# Changing a minibinder against a diguanylate cyclase

Target, a diguanylate cyclase from Pseudomonadota (possibly a single domain): MLMIDVDHFKTINDEDGHEAGDRALRGLAQTLGQTVRATDLAGRWGGEEFLVICPETGPGGALTLAETLRGRVEGADFGLPRRVTVSIGVASSHAGIALDALLRDADAALYRAKAAGRNRVATTRPSAEPAG

Starting binder, 86 residues: QDFFLEQEFQIEVKGDIIIIKVILDDPDITPEELEEIYEKHKKVFKKFLVGDLGIDLKDVRVEFYVFLKENAGRLENAIFRGRFEQ

This is the structural model for those sequences.
């Protein structure tokens, strides 16, 4: 599961106008459509957020899809005065995980991507922190 | 097609009931197009919920609704209703 958010979307609207914001969302939607598989489902989750459901995709596959999408958005020409990027949270499913927990994990991972500097992919953290 | 800009998801989990809502900004949508949306969502969500999450549809009811954006919020206002079975 991927949760995707347009970086600095308020700034795009405030400084470049709402038409620029709409173009950014449209460009992201087109990039999503060109990137996800026929067996995936992508849709708008909120104002500038998108959700991707990718059945039968392991953690590695989900991470690859997310990074492919991030890179394509970064490299795309949306016809805007500034570069558009996205932050992406990846939550991996397993048998027994509740759907609402998976949604919360994806949202938490998205928050971590934003907090780490945006224009990046983050996952739900395995508990492996460096021991110093 | 720009389905993604005109289609919003909402997912609610209420115990043994999962409610999937699709909100459209297309007042001219046809019954045939609604059926296509339903079948695509059913196929993907069943693979995900049953295959990946291990949900048993005998124990968990999955309900699917489509709304026009102006009418979203009340289930009786849905322009399409379905249930994922089998």
């Amino acid at each position: 599961m991927l949760m995707i958010d347009v970086d600095h979307f308020k700034t795009i609207n405030d400084e470049d106008g709402h038409e620029a914001g709409d173009r950014a969302l449209r460009g992201l939607a087109q990039t999503l459509g060109q990137t996800v598989r026929a067996t995936d489902l992508a849709g708008r989750w909120g104002g500038e957020e998108f959700l991707v459901i990718c059945p039968e995709t392991g953690p590695g596959g989900a991470l690859t899809l997310a990074e492919t999408l991030r890179g394509r958005v970064e490299g795309a020409d949306f016809g805007l005065p500034r570069r558009v990027t996205v932050s992406i949270g990846v939550a991996s499913s397993h048998a027994g995980i509740a759907l609402d927990a998976l949604l919360r994990d994806a949202d938490a991972a998205l928050y971590r991507a934003k907090a780490a500097g945006r224009n990046r992919v983050a996952t739900t953290r395995p508990s492996a922190e460096p021991a110093g | 097609q720009d389905f993604f800009l005109e289609q919003e998801f909402q997912i609610e989990v209420k115990g043994d009931i999962i409610i999937i809502k699709v909100i459209l900004d297309d007042p001219d949508i046809t019954p045939e197009e609604l059926e296509e949306i339903y079948e695509k969502h059913k196929k993907v969500f069943k693979k995900f919920l049953v295959g990946d999450l291990g949900i048993d549809l005998k124990d968990v009811r999955v309900e699917f609704y489509v709304f026009l954006k102006e009418n979203a919020g009340r289930l009786e206002n849905a322009i399409f209703r379905g249930r994922f079975e089998q």

The site on the target includes a strand running from Leu41 to Arg44, followed by Trp45, and a largely nonpolar surface formed by Met1, Ile53, Pro55, Leu99 and Leu102. The binder's first strand pairs with the backbone of target Arg44, while its first helix lies across that surface.

The structures and the effects of every change are computed, not measured. Each variant is made from the current lead, the best design so far.

## 1. V44T and D52Y

Do V44T and D52Y give the target a stronger partner than the starting design?

Result: No, a much weaker one is predicted. Binder Val44 touches target Asp40, Leu41 and Pro55, whereas the more polar threonine keeps only Leu41. Binder Tyr52 stays against target Pro55, but its hydrogen bond goes to the backbone of Ser93 instead of Glu56. Either change could be responsible.

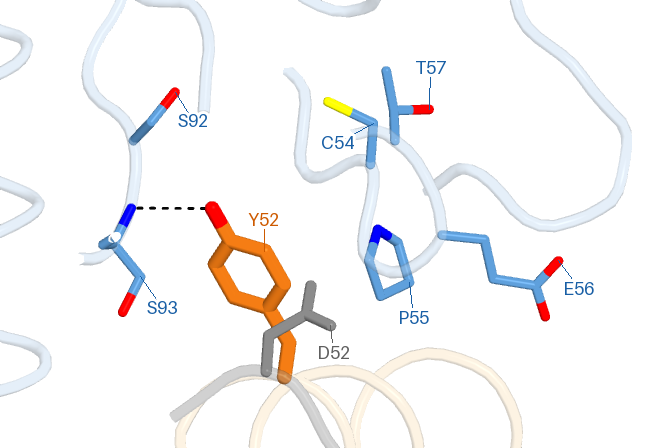
D52Y near target Pro55, Glu56 and Ser93, with the old side chain gray, the new one orange and target residues blue. The close-ups each come from a single predicted structure, whose polar contacts are dashed; only those that persist from model to model count as bonds in the text.

## 2. F9I and F48I

Is binding preserved, improved or reduced following F9I and F48I?

Result: Reduced, in the prediction. Binder Ile9 keeps the backbone hydrogen bond to target Arg44 but loses Ala42 and Trp45. Binder Phe48 spans target Met1, Ile53, Pro55 and Leu102, while isoleucine reaches only Ile53, suggesting that it is too small for this patch.

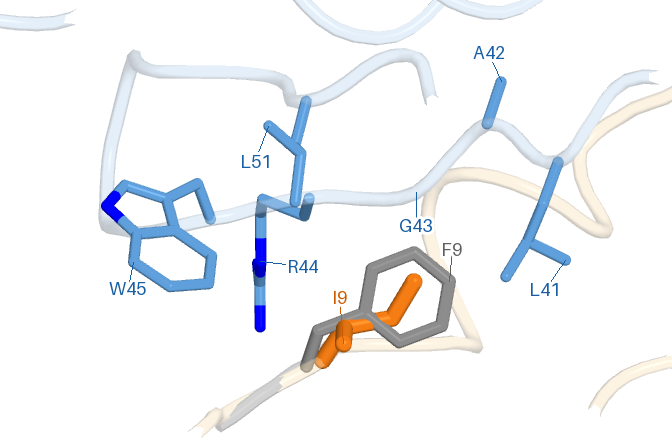
F9I beside the target stretch from Leu41 to Trp45.

## 3. E8I and L53E

Would E8I and L53E strengthen the binder's grip?

Result: No, the predicted grip is far weaker. The variant cannot be placed reliably on the target, so its contacts are unknown. In the current lead, binder Glu8 only grazes the target, while Leu53 rests against target Ser93 and Leu99. A charge in that largely nonpolar spot is the likelier cause.

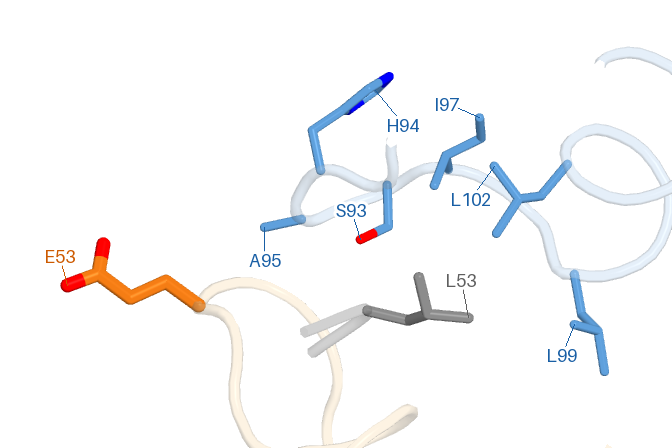
L53E laid onto the earlier design's pose, near target Ser93, Leu99 and Leu102.

## 4. Q10M and D52R

True or false: Q10M and D52R strengthen binding.

Result: False; predicted binding gets much weaker. Binder position 10 brushes target Trp45 with either side chain. Binder Arg52 trades the hydrogen bond to target Glu56 for bonds to the backbone of Pro55 and Thr57. As with tyrosine, a bulky replacement may fit less well than the short aspartate, even though binder Lys47 gains a salt bridge to target Glu56.

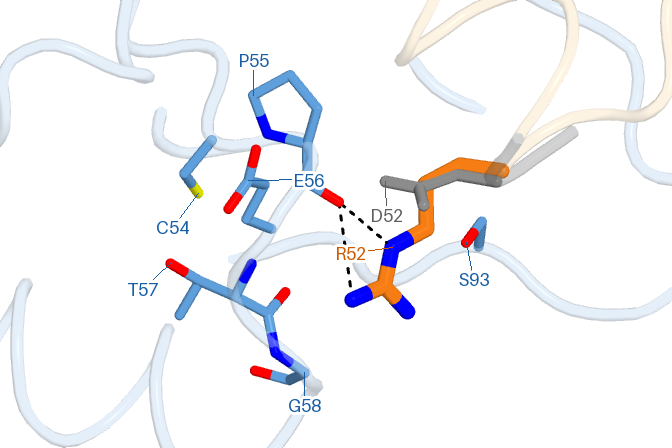
D52R near target Pro55, Glu56 and Thr57.

## 5. E6L and Q10K

Is the variant with E6L and Q10K predicted to improve on the current lead?

Result: Yes, an improvement, and both changes are carried forward. Binder Glu6 has no lasting contact, and leucine only skims target Ala29. Binder Lys10 remains at the fringe of target Trp45. These faint contacts do not explain the gain.

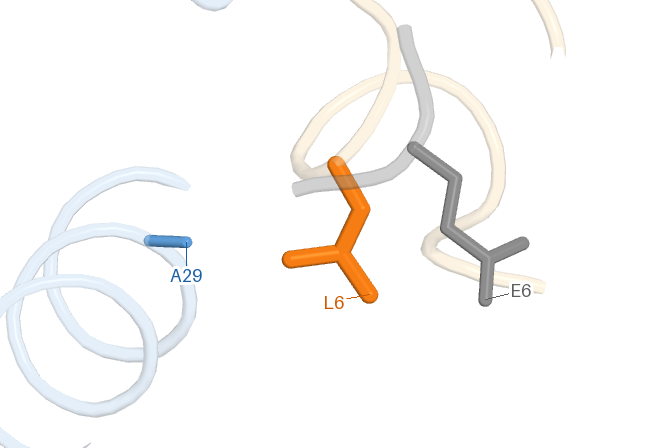
E6L near target Ala29.

## 6. F45Y and F48Q

Would F45Y and F48Q help or hurt the interaction?

Result: They are predicted to hurt it badly. Binder Tyr45 keeps phenylalanine's contacts with target Leu41 and Ile53. Binder Gln48 holds only target Ile53, giving up Met1, Pro55 and Leu102. Exchanging a broad nonpolar ring for a polar side chain probably costs most, though the added hydroxyl at 45 may contribute.

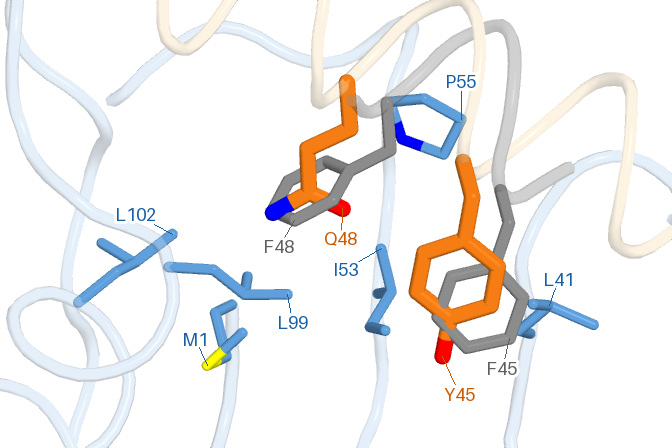
F48Q and F45Y among target Met1, Leu41, Ile53, Pro55 and Leu102.

## 7. F9L and K42E

Do F9L and K42E give the target a stronger partner than the current lead?

Result: Yes, a stronger one is predicted, and it becomes the current lead. Binder Leu9 keeps target Gly43 and the backbone bond to Arg44, but no longer reaches Trp45 or Leu51. Binder position 42 has no stable contact either way, while Phe48 gains target Ser93. A smaller residue at 9 may let the binder settle better, but the charge reversal could also matter.

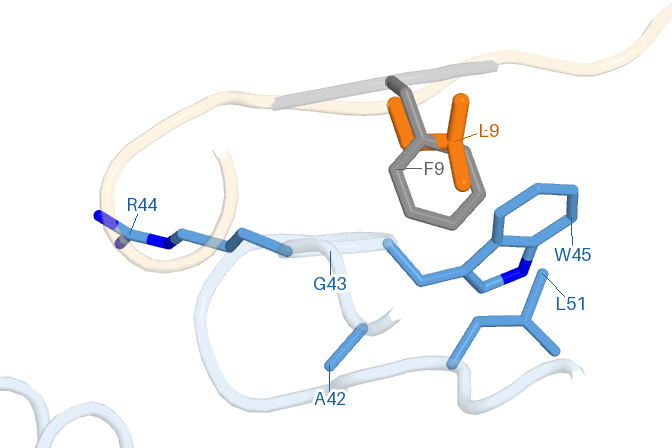
F9L beside target Gly43, Arg44, Trp45 and Leu51.

## 8. K10P and I18M

Is binding preserved, improved or reduced following K10P and I18M?

Result: Greatly reduced, as modelled. Binder Met18 touches target Leu99 as isoleucine does. Binder Pro10 loses the light touch on target Trp45, and binder Val13 comes away from target Leu99 and Asp100. Proline lacks a backbone NH and suits strands poorly, so it may distort this one.

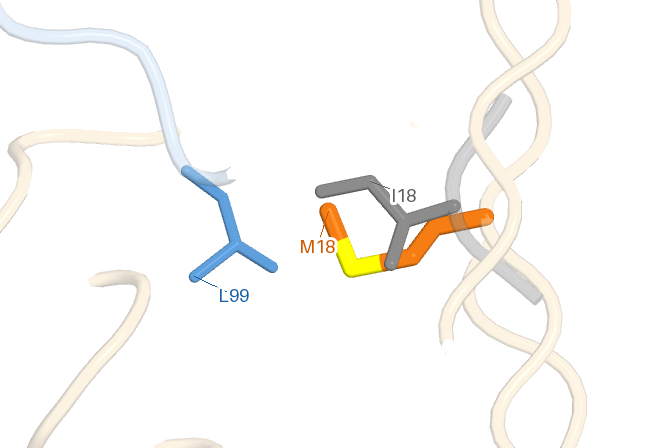
I18M beside target Leu99.

## 9. K47R and D56N

Would K47R and D56N tighten the binder's hold?

Result: No, predicted binding stays roughly level, and the current lead stands. Binder Arg47 lies on target Pro55 as lysine does, and binder position 56 has no persistent contact. Backbone bonds to target Ala95 and Gly96 disappear at no evident cost.

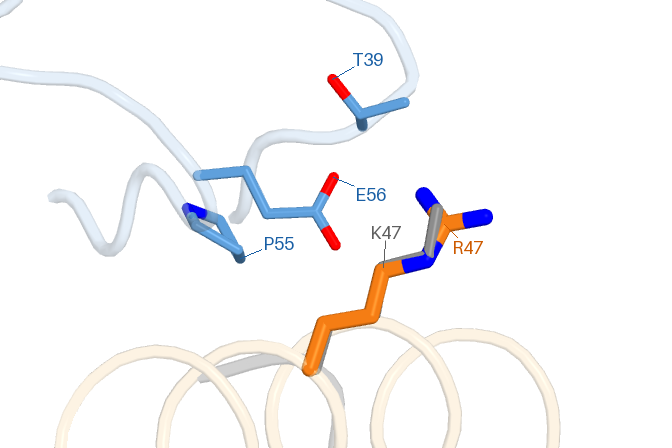
K47R near target Thr39, Pro55 and Glu56.

## 10. E32S and K47R

True or false: E32S and K47R strengthen binding.

Result: False; computed binding is essentially unchanged. Binder position 32 stays out of the interface, and Arg47 keeps target Pro55. The same backbone bonds are lost, suggesting that they are dispensable.

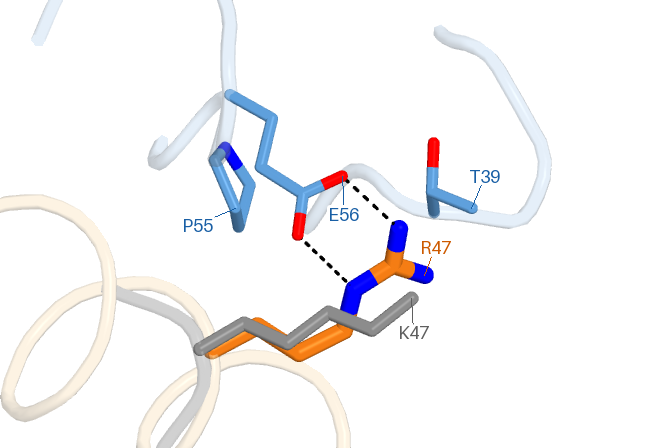
K47R with target Thr39, Pro55 and Glu56.

## 11. I29V and K47R

Are I29V and K47R predicted to improve on the current lead?

Result: No, the designs are roughly equal. Binder position 29 sits in a loop, with no regular target contact before or after. Binder Arg47 again preserves both the positive charge and the contact with target Pro55.

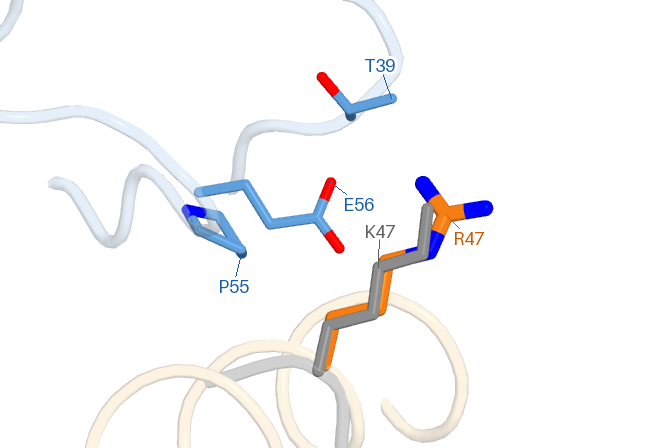
K47R beside target Pro55 and Glu56.

## 12. I11L and V44I

Would I11L and V44I help or hurt the interaction?

Result: Neither, by prediction. Binder Leu11 keeps target Trp45 and adds Leu103, while binder Ile44 adds target Thr39 to valine's contacts. Binder Lys40, however, loses target Ala38 and Leu41, which may offset the gains.

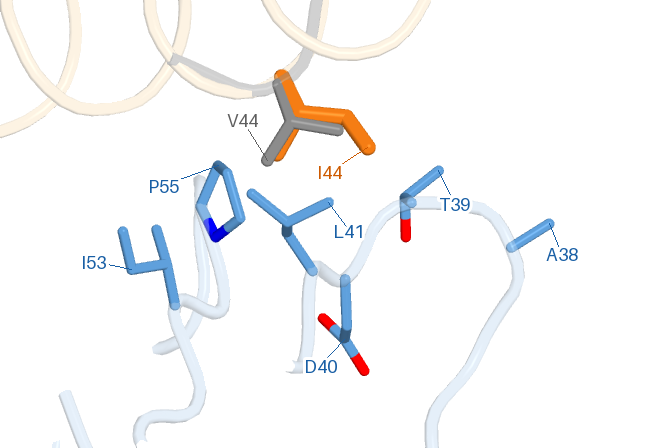
V44I among target Thr39, Asp40, Leu41 and Pro55.

## 13. L9F and V44A

Do L9F and V44A give the target a stronger partner?

Result: No, a weaker one is expected. Binder Phe9 regains target Trp45 and Leu51, but binder Ala44 loses target Asp40 and Pro55, just as threonine does. Alanine is probably too short, although restoring phenylalanine may also undo the gain of variant 7.

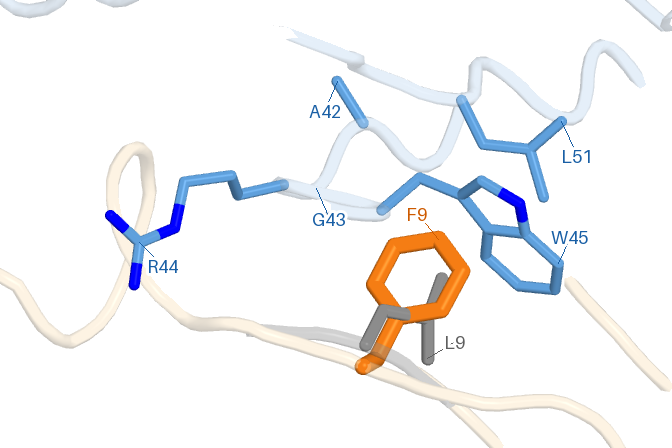
L9F beside target Gly43, Trp45 and Leu51.

## 14. K47R and V66I

Is binding preserved, improved or reduced following K47R and V66I?

Result: Preserved, according to the prediction. Binder Arg47 still meets target Pro55, and position 66, in the binder's third strand, makes no consistent target contact as valine or isoleucine.

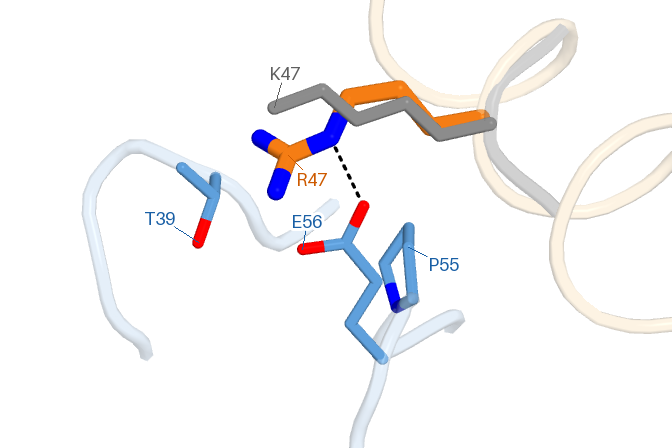
K47R alongside target Thr39, Pro55 and Glu56.

## 15. D2N and F45L

Would D2N and F45L strengthen the binder's grip?

Result: No, the modelled grip stays about the same. Binder Asn2 picks up only a glancing contact with target Gly33. Binder Leu45 covers target Leu41 and Ile53 as phenylalanine does, so an aromatic ring seems unnecessary here.

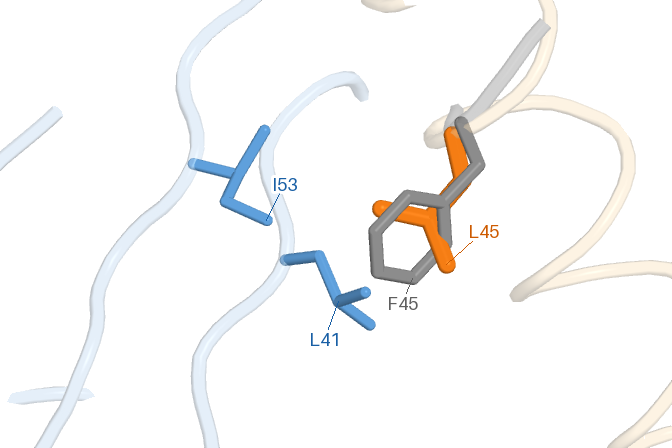
F45L beside target Leu41 and Ile53.

## 16. L5D and V44I

True or false: L5D and V44I strengthen binding.

Result: False; predicted binding hardly moves. Binder Asp5 gives up leucine's contact with target Ala29, suggesting that this loop contact matters little. Binder Ile44 again adds target Thr39 while binder Lys40 loses target Ala38 and Leu41.

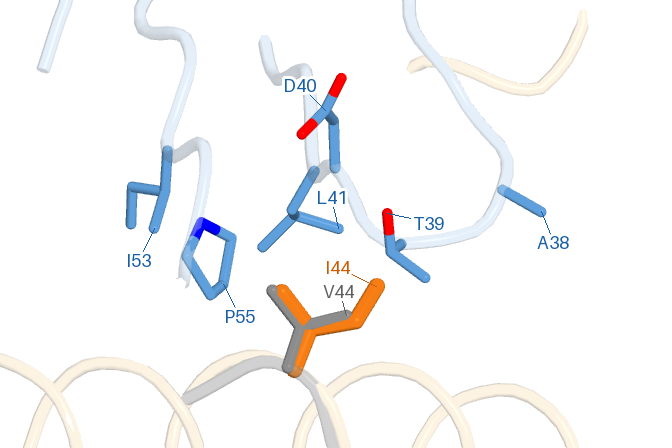
V44I near target Ala38, Thr39, Leu41 and Pro55.

## 17. L9W and L53K

Is the variant with L9W and L53K predicted to improve on the current lead?

Result: No, it is a large step backward. Binder Trp9 adds target Leu41, Ala42, Trp45, Leu51 and Ile53. Binder Lys53 still touches target Leu99 but bonds to the backbone of Ile97 instead of Gly96, and binder Leu49 loses target Leu99. A charge at binder position 53 is again a plausible cause, though tryptophan may also crowd the strand.

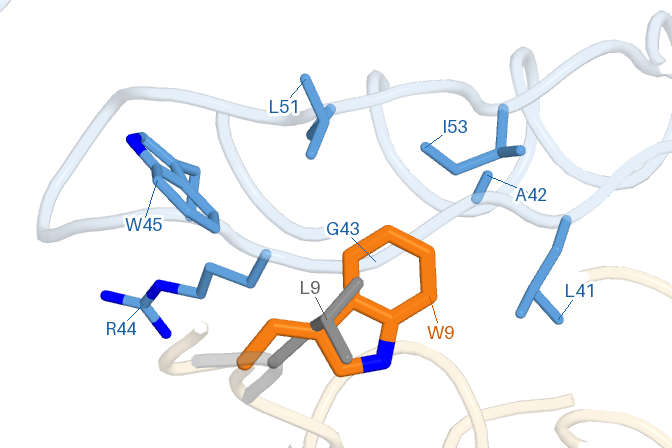
L9W among target Leu41, Gly43, Trp45, Leu51 and Ile53.

## What the target wants from a binder

The best design overall is variant 7, which carries E6L, F9L, Q10K and K42E. It is predicted to bind better than the starting design, with a confidently modelled interface.

Final sequence: QDFFLLQELKIEVKGDIIIIKVILDDPDITPEELEEIYEKHEKVFKKFLVGDLGIDLKDVRVEFYVFLKENAGRLENAIFRGRFEQ

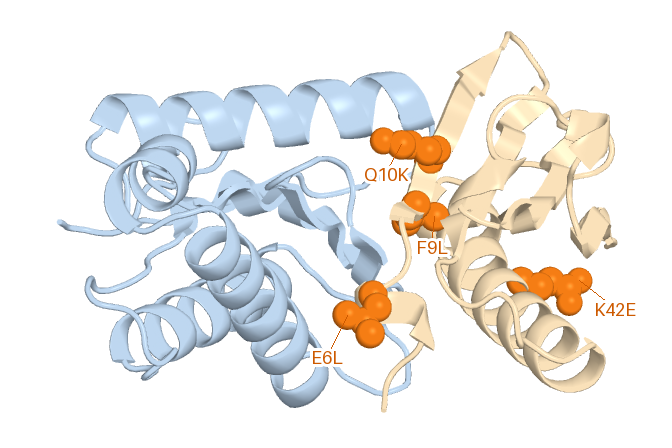
The final complex, with the target pale blue, the binder pale orange and side chains that differ from the start as orange spheres.

The predictions favor a binder strand paired with the backbone of target Arg44, with nonpolar residues at binder positions 9, 11 and 13. Leucine at 9 belongs to the best design even though larger rings touch more of the target.

Along the binder's helix, they favor valine or isoleucine at 44 and phenylalanine or leucine at 45, both against target Leu41. They also favor keeping binder Phe48 across target Met1, Ile53, Pro55 and Leu102, binder Asp52 at the backbone of target Glu56, and binder Leu53 against target Leu99. Binder position 47 accepts lysine or arginine.

The predictions argue against proline at binder position 10, alanine or threonine at 44, a smaller or polar residue at 48, a bulky one at 52 and either charge at 53. Because every change is tested alongside another, these preferences remain inferences.